Designing a minibinder against a bacterial endonuclease

This site on a bacterial endonuclease mixes oily side chains with polar and charged ones. A binder has to shield the former from water while leaving the latter either solvated or suitably paired.

Target sequence: MNWSVYIILCSDDSLYTGITTDVPRRFTQHANRQGAKYFRGRHPKQLLYVEHNHNRSSASRRESMIKKLSRMEKWQLIQSGATQPASDSEKLPQDGEKNDF

The starting design, a helical minibinder of 71 residues: SEEEEEEFLSQLFPLLQLLIRLAVNLVRQEVREARREGRLSRRSRRRIIRRYFRRVIRILEEMIEEYRENQ

Predicted complex (target, then binder):
């Protein structure tokens, strides 16, 4: 099963790192308070970063490594990914475009 | 050192550009939502813009503070 590592910008400006097999579905779960406890006191505002093509084990190790990064290093990671977009089927929905969520 | 400061500043500028683009996108999203819900006015739009750009400043300040603490 294909696992992804992702970073979400939250309503309090914090960055949440997680792993999932379906990023759009997981984002919706967080927005509806059906996901991580972290989102019971804050709202997900934007998906900022996705790494595709992991297995469960490599995603978990990558998640742990990302969580140890400094604030600046996390933003630098996000910046590098923003200049290398994922495939069209894996991009976040934008005005006028829809991905399966 | 001076070389370390120059490297830090060169890394910070692209992050500022990213944060500004993000803020613009989030403002646009919230303005569209407010318009749909009948809550949009000139005053409420200005408030949304100020709020997101204050957040950009705060995020940058936190990065600068973190850098200085590690020097």
């Amino acid at each position: 099963m294909n696992w992804s590592v992702y970073i979400i910008l939250c309503s309090d400006d914090s960055l949440y790192t997680g792993i999932t097999t379906d990023v759009p579905r997981r984002f919706t779960q967080h927005a509806n308070r059906q996901g991580a406890k972290y989102f019971r006191g804050r709202h997900p505002k934007q998906l900022l970063y996705v790494e595709h093509n992991h297995n469960r084990s490599s995603a978990s190790r990558r998640e742990s490594m990302i969580k140890k990064l400094s604030r600046m290093e996390k933003w630098q990671l996000i910046q590098s990914g923003a200049t290398q977009p994922a495939s069209d089927s894996e991009k976040l929905p934008q005005d006028g475009e829809k991905n399966d969520f | 050192s001076e070389e370390e400061e120059e490297e830090f500043l060169s890394q910070l500028f692209p992050l500022l550009q990213l944060l500004i683009r993000l803020a613009v996108n989030l403002v646009r999203q919230e303005v569209r939502e407010a318009r749909r819900e009948g809550r949009l006015s000139r005053r409420s739009r200005r408030r949304i813009i100020r709020r997101y750009f204050r957040r950009v400043i705060r995020i940058l300040e936190e990065m600068i503070e973190e850098y200085r603490e590690n020097q």

All structures and outcomes here are computed predictions, and none is measured in the laboratory. Each candidate makes replacements in the baseline, the best binder design so far. Residues belong to the binder unless marked as the target's.

1. Q: What do Gln11Phe and Tyr52Gln do to the starting design? A: The candidate comes out ahead in the prediction and becomes the baseline. In the first helix, Gln11 lies against target Met72 and hydrogen-bonds to target Gln76, whereas Phe11 rests against both. In the second helix, Gln52 gives up the tyrosine's hydrogen bond to target Lys45. The binder also shifts, bringing Pro14 against target Gln79, and neither replacement can be credited alone.

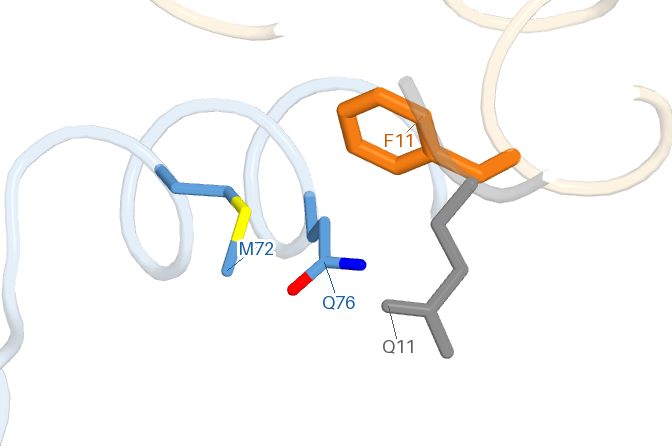
Gln11Phe beside target Met72 and Gln76, with the old side chain gray, the new one orange and target residues blue. These views use one predicted model apiece and draw its polar contacts as dashes; the description keeps to bonds found in a majority of the models.

2. Q: How do Arg55Gln and Met63Trp fare? A: They come out far behind in the prediction. In the baseline's second helix, Arg55 forms a salt bridge with target Asp13, and Met63 nestles against target Arg71, Met72 and Trp75. The candidate cannot be placed reliably, so lost charge pairing and crowding by tryptophan are only possible explanations.

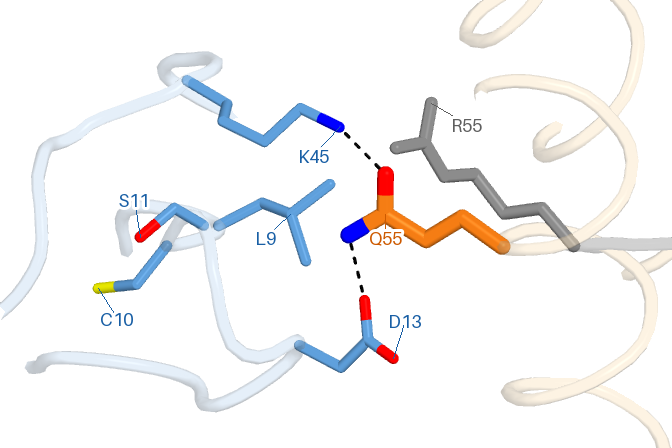
Arg55Gln with target Ser11, Asp13 and Lys45.

3. Q: What follows from Asn25Asp and Leu26Lys? A: This pair is predicted to be very harmful. Position 25 has no lasting contact in either form. Leu26 only grazes target Leu9, Lys45 and Gln46, while Lys26 hydrogen-bonds to the backbone of target Lys45. The binder moves, however, and Leu22 leaves target Leu9 and Gln46. The new bond may not repay that rearrangement.

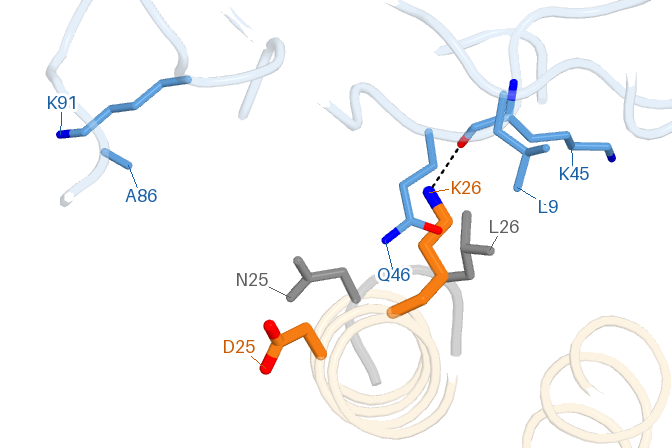
Leu26Lys and Asn25Asp with target Leu9, Lys45 and Gln46.

4. Q: What about Leu18Ala with Tyr67Ser? A: The prediction puts them far behind. Leu18 covers target Trp75, Ile78 and Gln79, and Tyr67 leans on target Met72. Shrinking both plausibly removes useful buried surface, though no dependable arrangement emerges to confirm it.

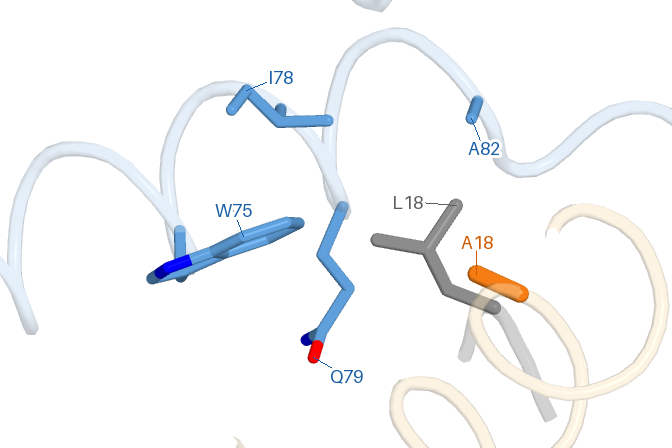
Leu18Ala overlaid on the baseline's pose, with target Trp75, Ile78 and Gln79.

5. Q: How does a candidate with Arg21Trp and Leu26Asn compare? A: It falls far behind in the prediction. Arg21 brushes target Ala82, while Trp21 finds no regular partner. Asn26 gains a hydrogen bond to target Gln46, but the binder shifts and Leu18 parts from target Trp75 and Ile78. Again, a polar residue at 26 accompanies rearranged packing nearby.

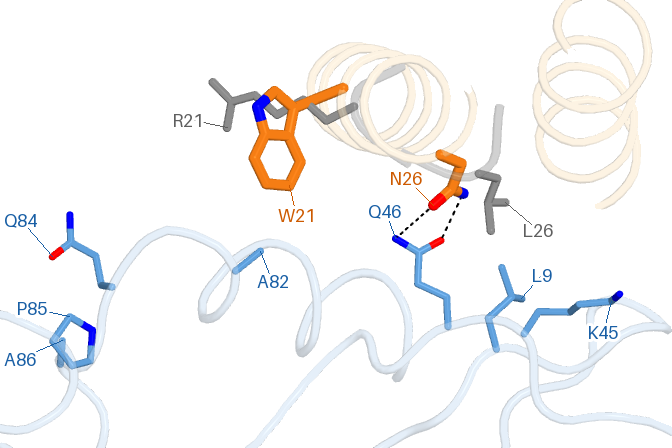
Arg21Trp and Leu26Asn with target Leu9, Gln46 and Ala82.

6. Q: What is the effect of Phe11Met and Leu22Gln? A: They are predicted to do considerable harm. Phe11 touches target Met72 and Gln76, and Leu22 sits among target Leu9, Gln46, Leu48 and Trp75. An amide probably suits that largely oily patch poorly, but the candidate's placement is too uncertain to reveal new contacts.

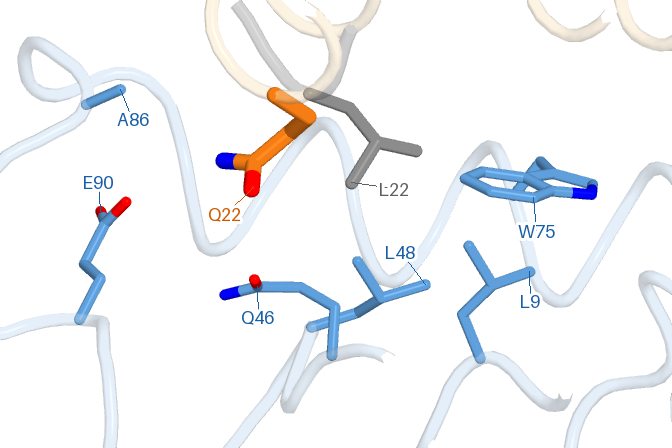
Leu22Gln overlaid on the baseline's pose, with target Leu9, Leu48 and Trp75.

7. Q: Where do Leu26Gln and Gln29Trp leave the design? A: Far behind the baseline in the prediction. Gln26 still skims target Lys45 and Gln46, while position 29 trades its light touch on them for packing and a backbone hydrogen bond at target Gly96. The binder shifts, separating Leu18 from target Trp75 and Leu22 from target Leu9. Leu26 may matter more than its faint contacts suggest, though it has not been replaced alone.

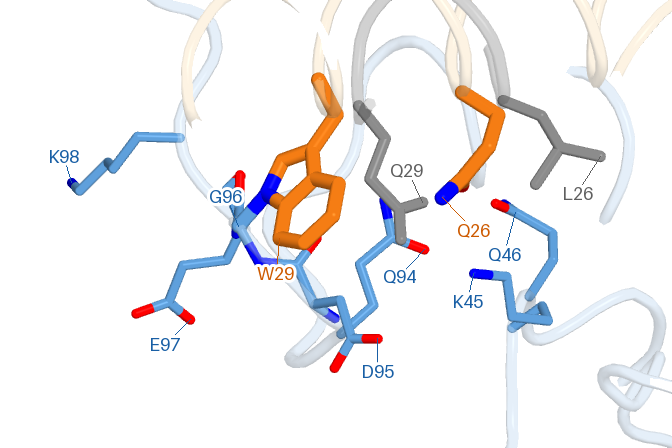
Gln29Trp and Leu26Gln with target Lys45, Gln46 and Gly96.

8. Q: What happens with Phe13Ile and Arg55His? A: Together they are predicted to be helpful, and both enter the baseline. Position 13 has no lasting target contact before or after. His55 stays against target Asp13, with a hydrogen bond in place of arginine's salt bridge, and drops the bond to target Ser11's backbone. Ile59 now reaches target Asp13, although Leu18 loses packing. A compact ring may fit this spot well, but the contacts do not clearly explain the gain.

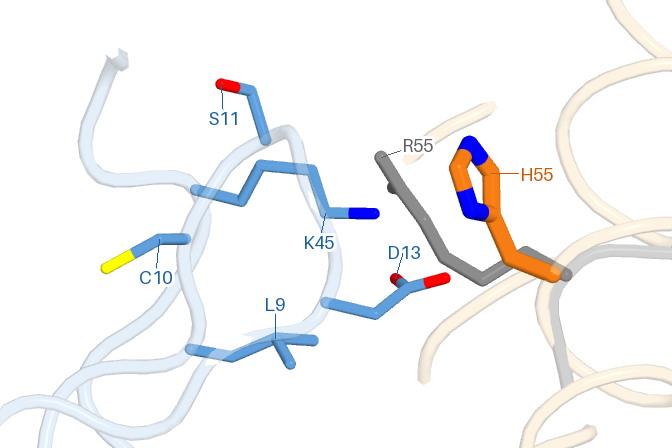
Arg55His with target Ser11, Asp13 and Lys45.

9. Q: What do Phe11Gln and Glu61Arg bring? A: The prediction places this candidate ahead, making it the baseline. The restored Gln11 loses the ring's contact with target Trp75 but hydrogen-bonds to target Gln76 again, and Leu12 and Leu15 settle against target Met72. Position 61 reverses its charge without engaging the target. Phenylalanine at 11 may therefore have contributed little to the first candidate's gain.

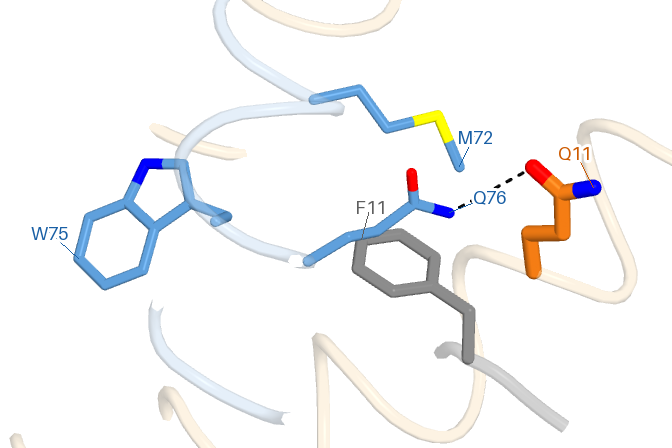
Phe11Gln with target Met72, Trp75 and Gln76.

10. Q: How do Leu18Phe and Glu66Tyr turn out? A: Very harmful, according to the prediction. Leu18 touches target Gln79, while Glu66 lies against target Ser70 and Arg71 and hydrogen-bonds to the latter's backbone. Aromatic rings may fit these places poorly, but there is no trustworthy model of this complex to check.

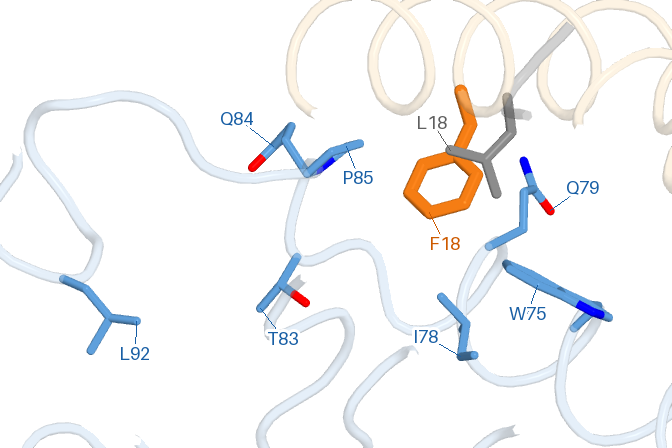
Leu18Phe with target Trp75, Ile78 and Gln79.

11. Q: What comes of His55Asn and Ile59Leu? A: The candidate lands far behind in the prediction. Asn55 loses histidine's hydrogen bond and scarcely reaches target Asp13. Leu59 keeps isoleucine's contact with that aspartate but loses target Trp75. Even between isomers, a change in branching may alter the fit.

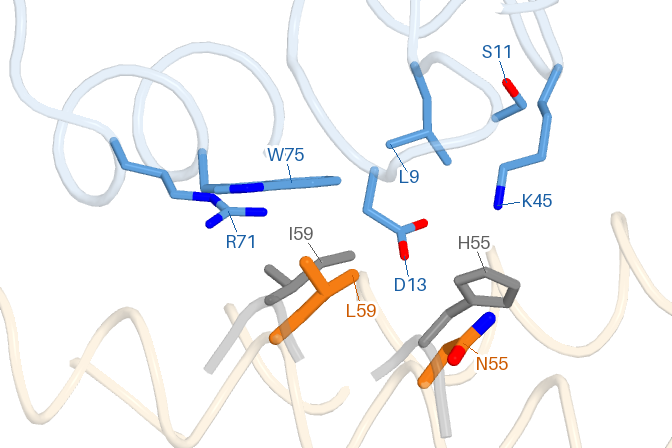
Ile59Leu and His55Asn with target Asp13, Lys45 and Trp75.

12. Q: And if His55Asn is paired with Val27Trp? A: This comes out behind in the prediction, by less than the previous candidate. Asn55 rests on target Asp13 without the hydrogen bond, and Trp27 loses valine's contact with target Phe101. Both asparagine candidates lack that bond, which suggests that it matters without isolating its effect.

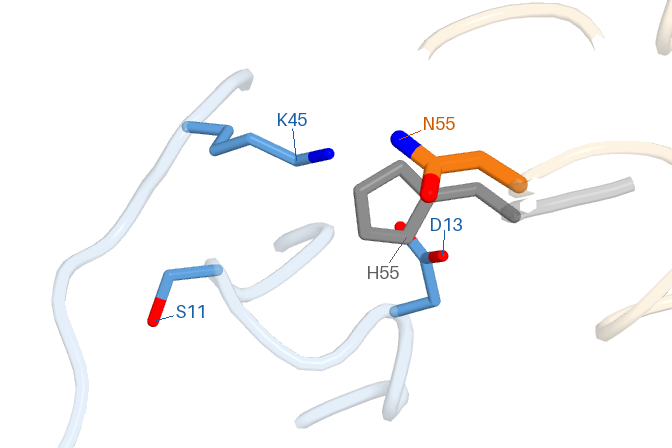
His55Asn with target Ser11, Asp13 and Lys45.

13. Q: How does the design respond to Val27Arg and Glu62Leu? A: The predicted harm is large. Val27 meets target Phe101, and Glu62 forms a salt bridge with target Arg71. Putting charge at an oily contact while removing it from an ion pair could spoil both, although the candidate's position remains unresolved.

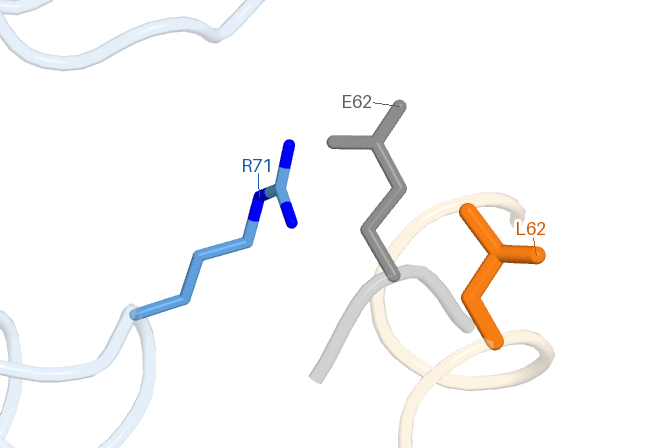
Glu62Leu overlaid on the baseline's pose, with target Arg71.

14. Q: What difference do Pro14Gln and Val24Thr make? A: They are predicted to be harmful. Pro14's backbone hydrogen-bonds to target Gln79, which Gln14 only brushes. Thr24 loses valine's contact with target Phe101, perhaps because a hydroxyl suits the ring less than a methyl does. The bond between Gln11 and target Gln76 also disappears.

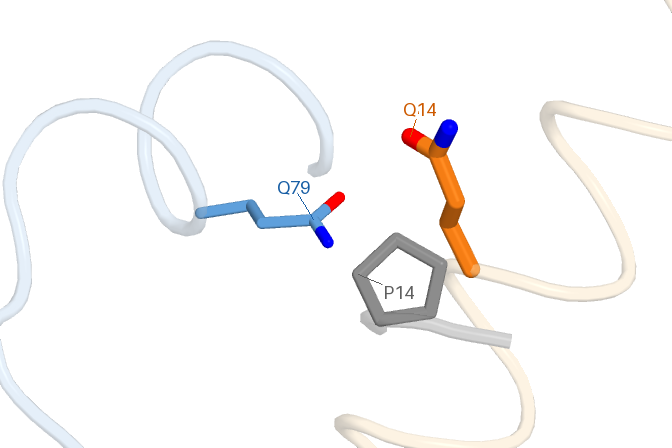
Pro14Gln with target Gln79.

15. Q: Where does Arg45Leu with Glu66Asn stand? A: It trails far behind in the prediction. Arg45 lies against target Phe101, and Glu66 reaches the backbone of target Arg71. The shorter, neutral asparagine may fail to keep that bond, but with no reliable placement this remains conjecture.

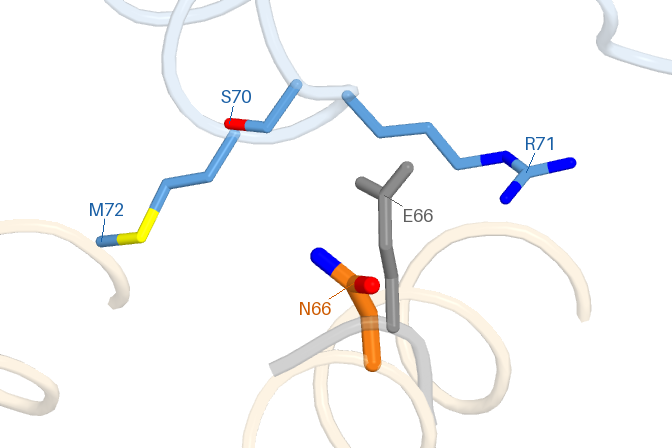
Glu66Asn overlaid on the baseline's pose, with target Ser70, Arg71 and Met72.

16. Q: What results from Leu22Met and His55Lys? A: The pair is predicted to be very harmful. Met22 keeps leucine's contacts with target Leu48 and Trp75 and exchanges target Leu92 for Leu9. Lys55 makes a salt bridge with target Asp13, where histidine has a hydrogen bond, but brings its charge close to target Lys45. That repulsion may offset the attraction.

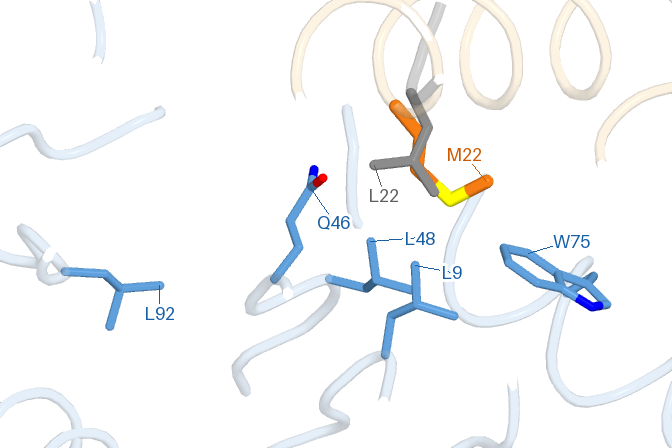
Leu22Met with target Leu9, Leu48, Trp75 and Leu92.

The best design overall is candidate 9, which comes out far ahead of the start in the prediction and has a confidently modelled interface. It carries Phe13Ile, Tyr52Gln, Arg55His and Glu61Arg, with Gln11 restored. Of the changed residues, only His55 steadily touches the target, so direct contacts explain the gain only in part.

Final sequence: SEEEEEEFLSQLIPLLQLLIRLAVNLVRQEVREARREGRLSRRSRRRIIRRQFRHVIRILREMIEEYRENQ

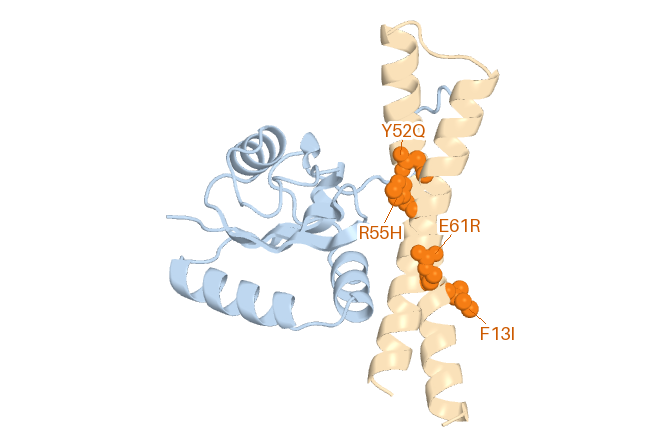
The final complex, with the target pale blue, the binder pale orange and side chains that differ from the start as orange spheres.

The predictions favor a nonpolar core of Leu15, Leu19, Leu22, Ile59 and Met63 around target Trp75, with Phe8 and Leu12 helping to cover target Met72. Nearby, they favor Leu18 against target Gln79 and valines at 24 and 27 against target Phe101. At the rim they favor matched polar partners: Gln11 for target Gln76, the Pro14 backbone for target Gln79, His55 and Arg58 for target Asp13, and glutamates at 62 and 66 for the side chain and backbone of target Arg71.

Because the replacements come in pairs, advice on any single position is an inference. With that caution, the predictions favor avoiding polar residues at 22 and 26, a much smaller or an aromatic side chain at 18, added bulk at 63, and loss of the glutamate at 62 or 66. At 55, they favor a hydrogen-bond donor that reaches target Asp13 without putting positive charge beside target Lys45.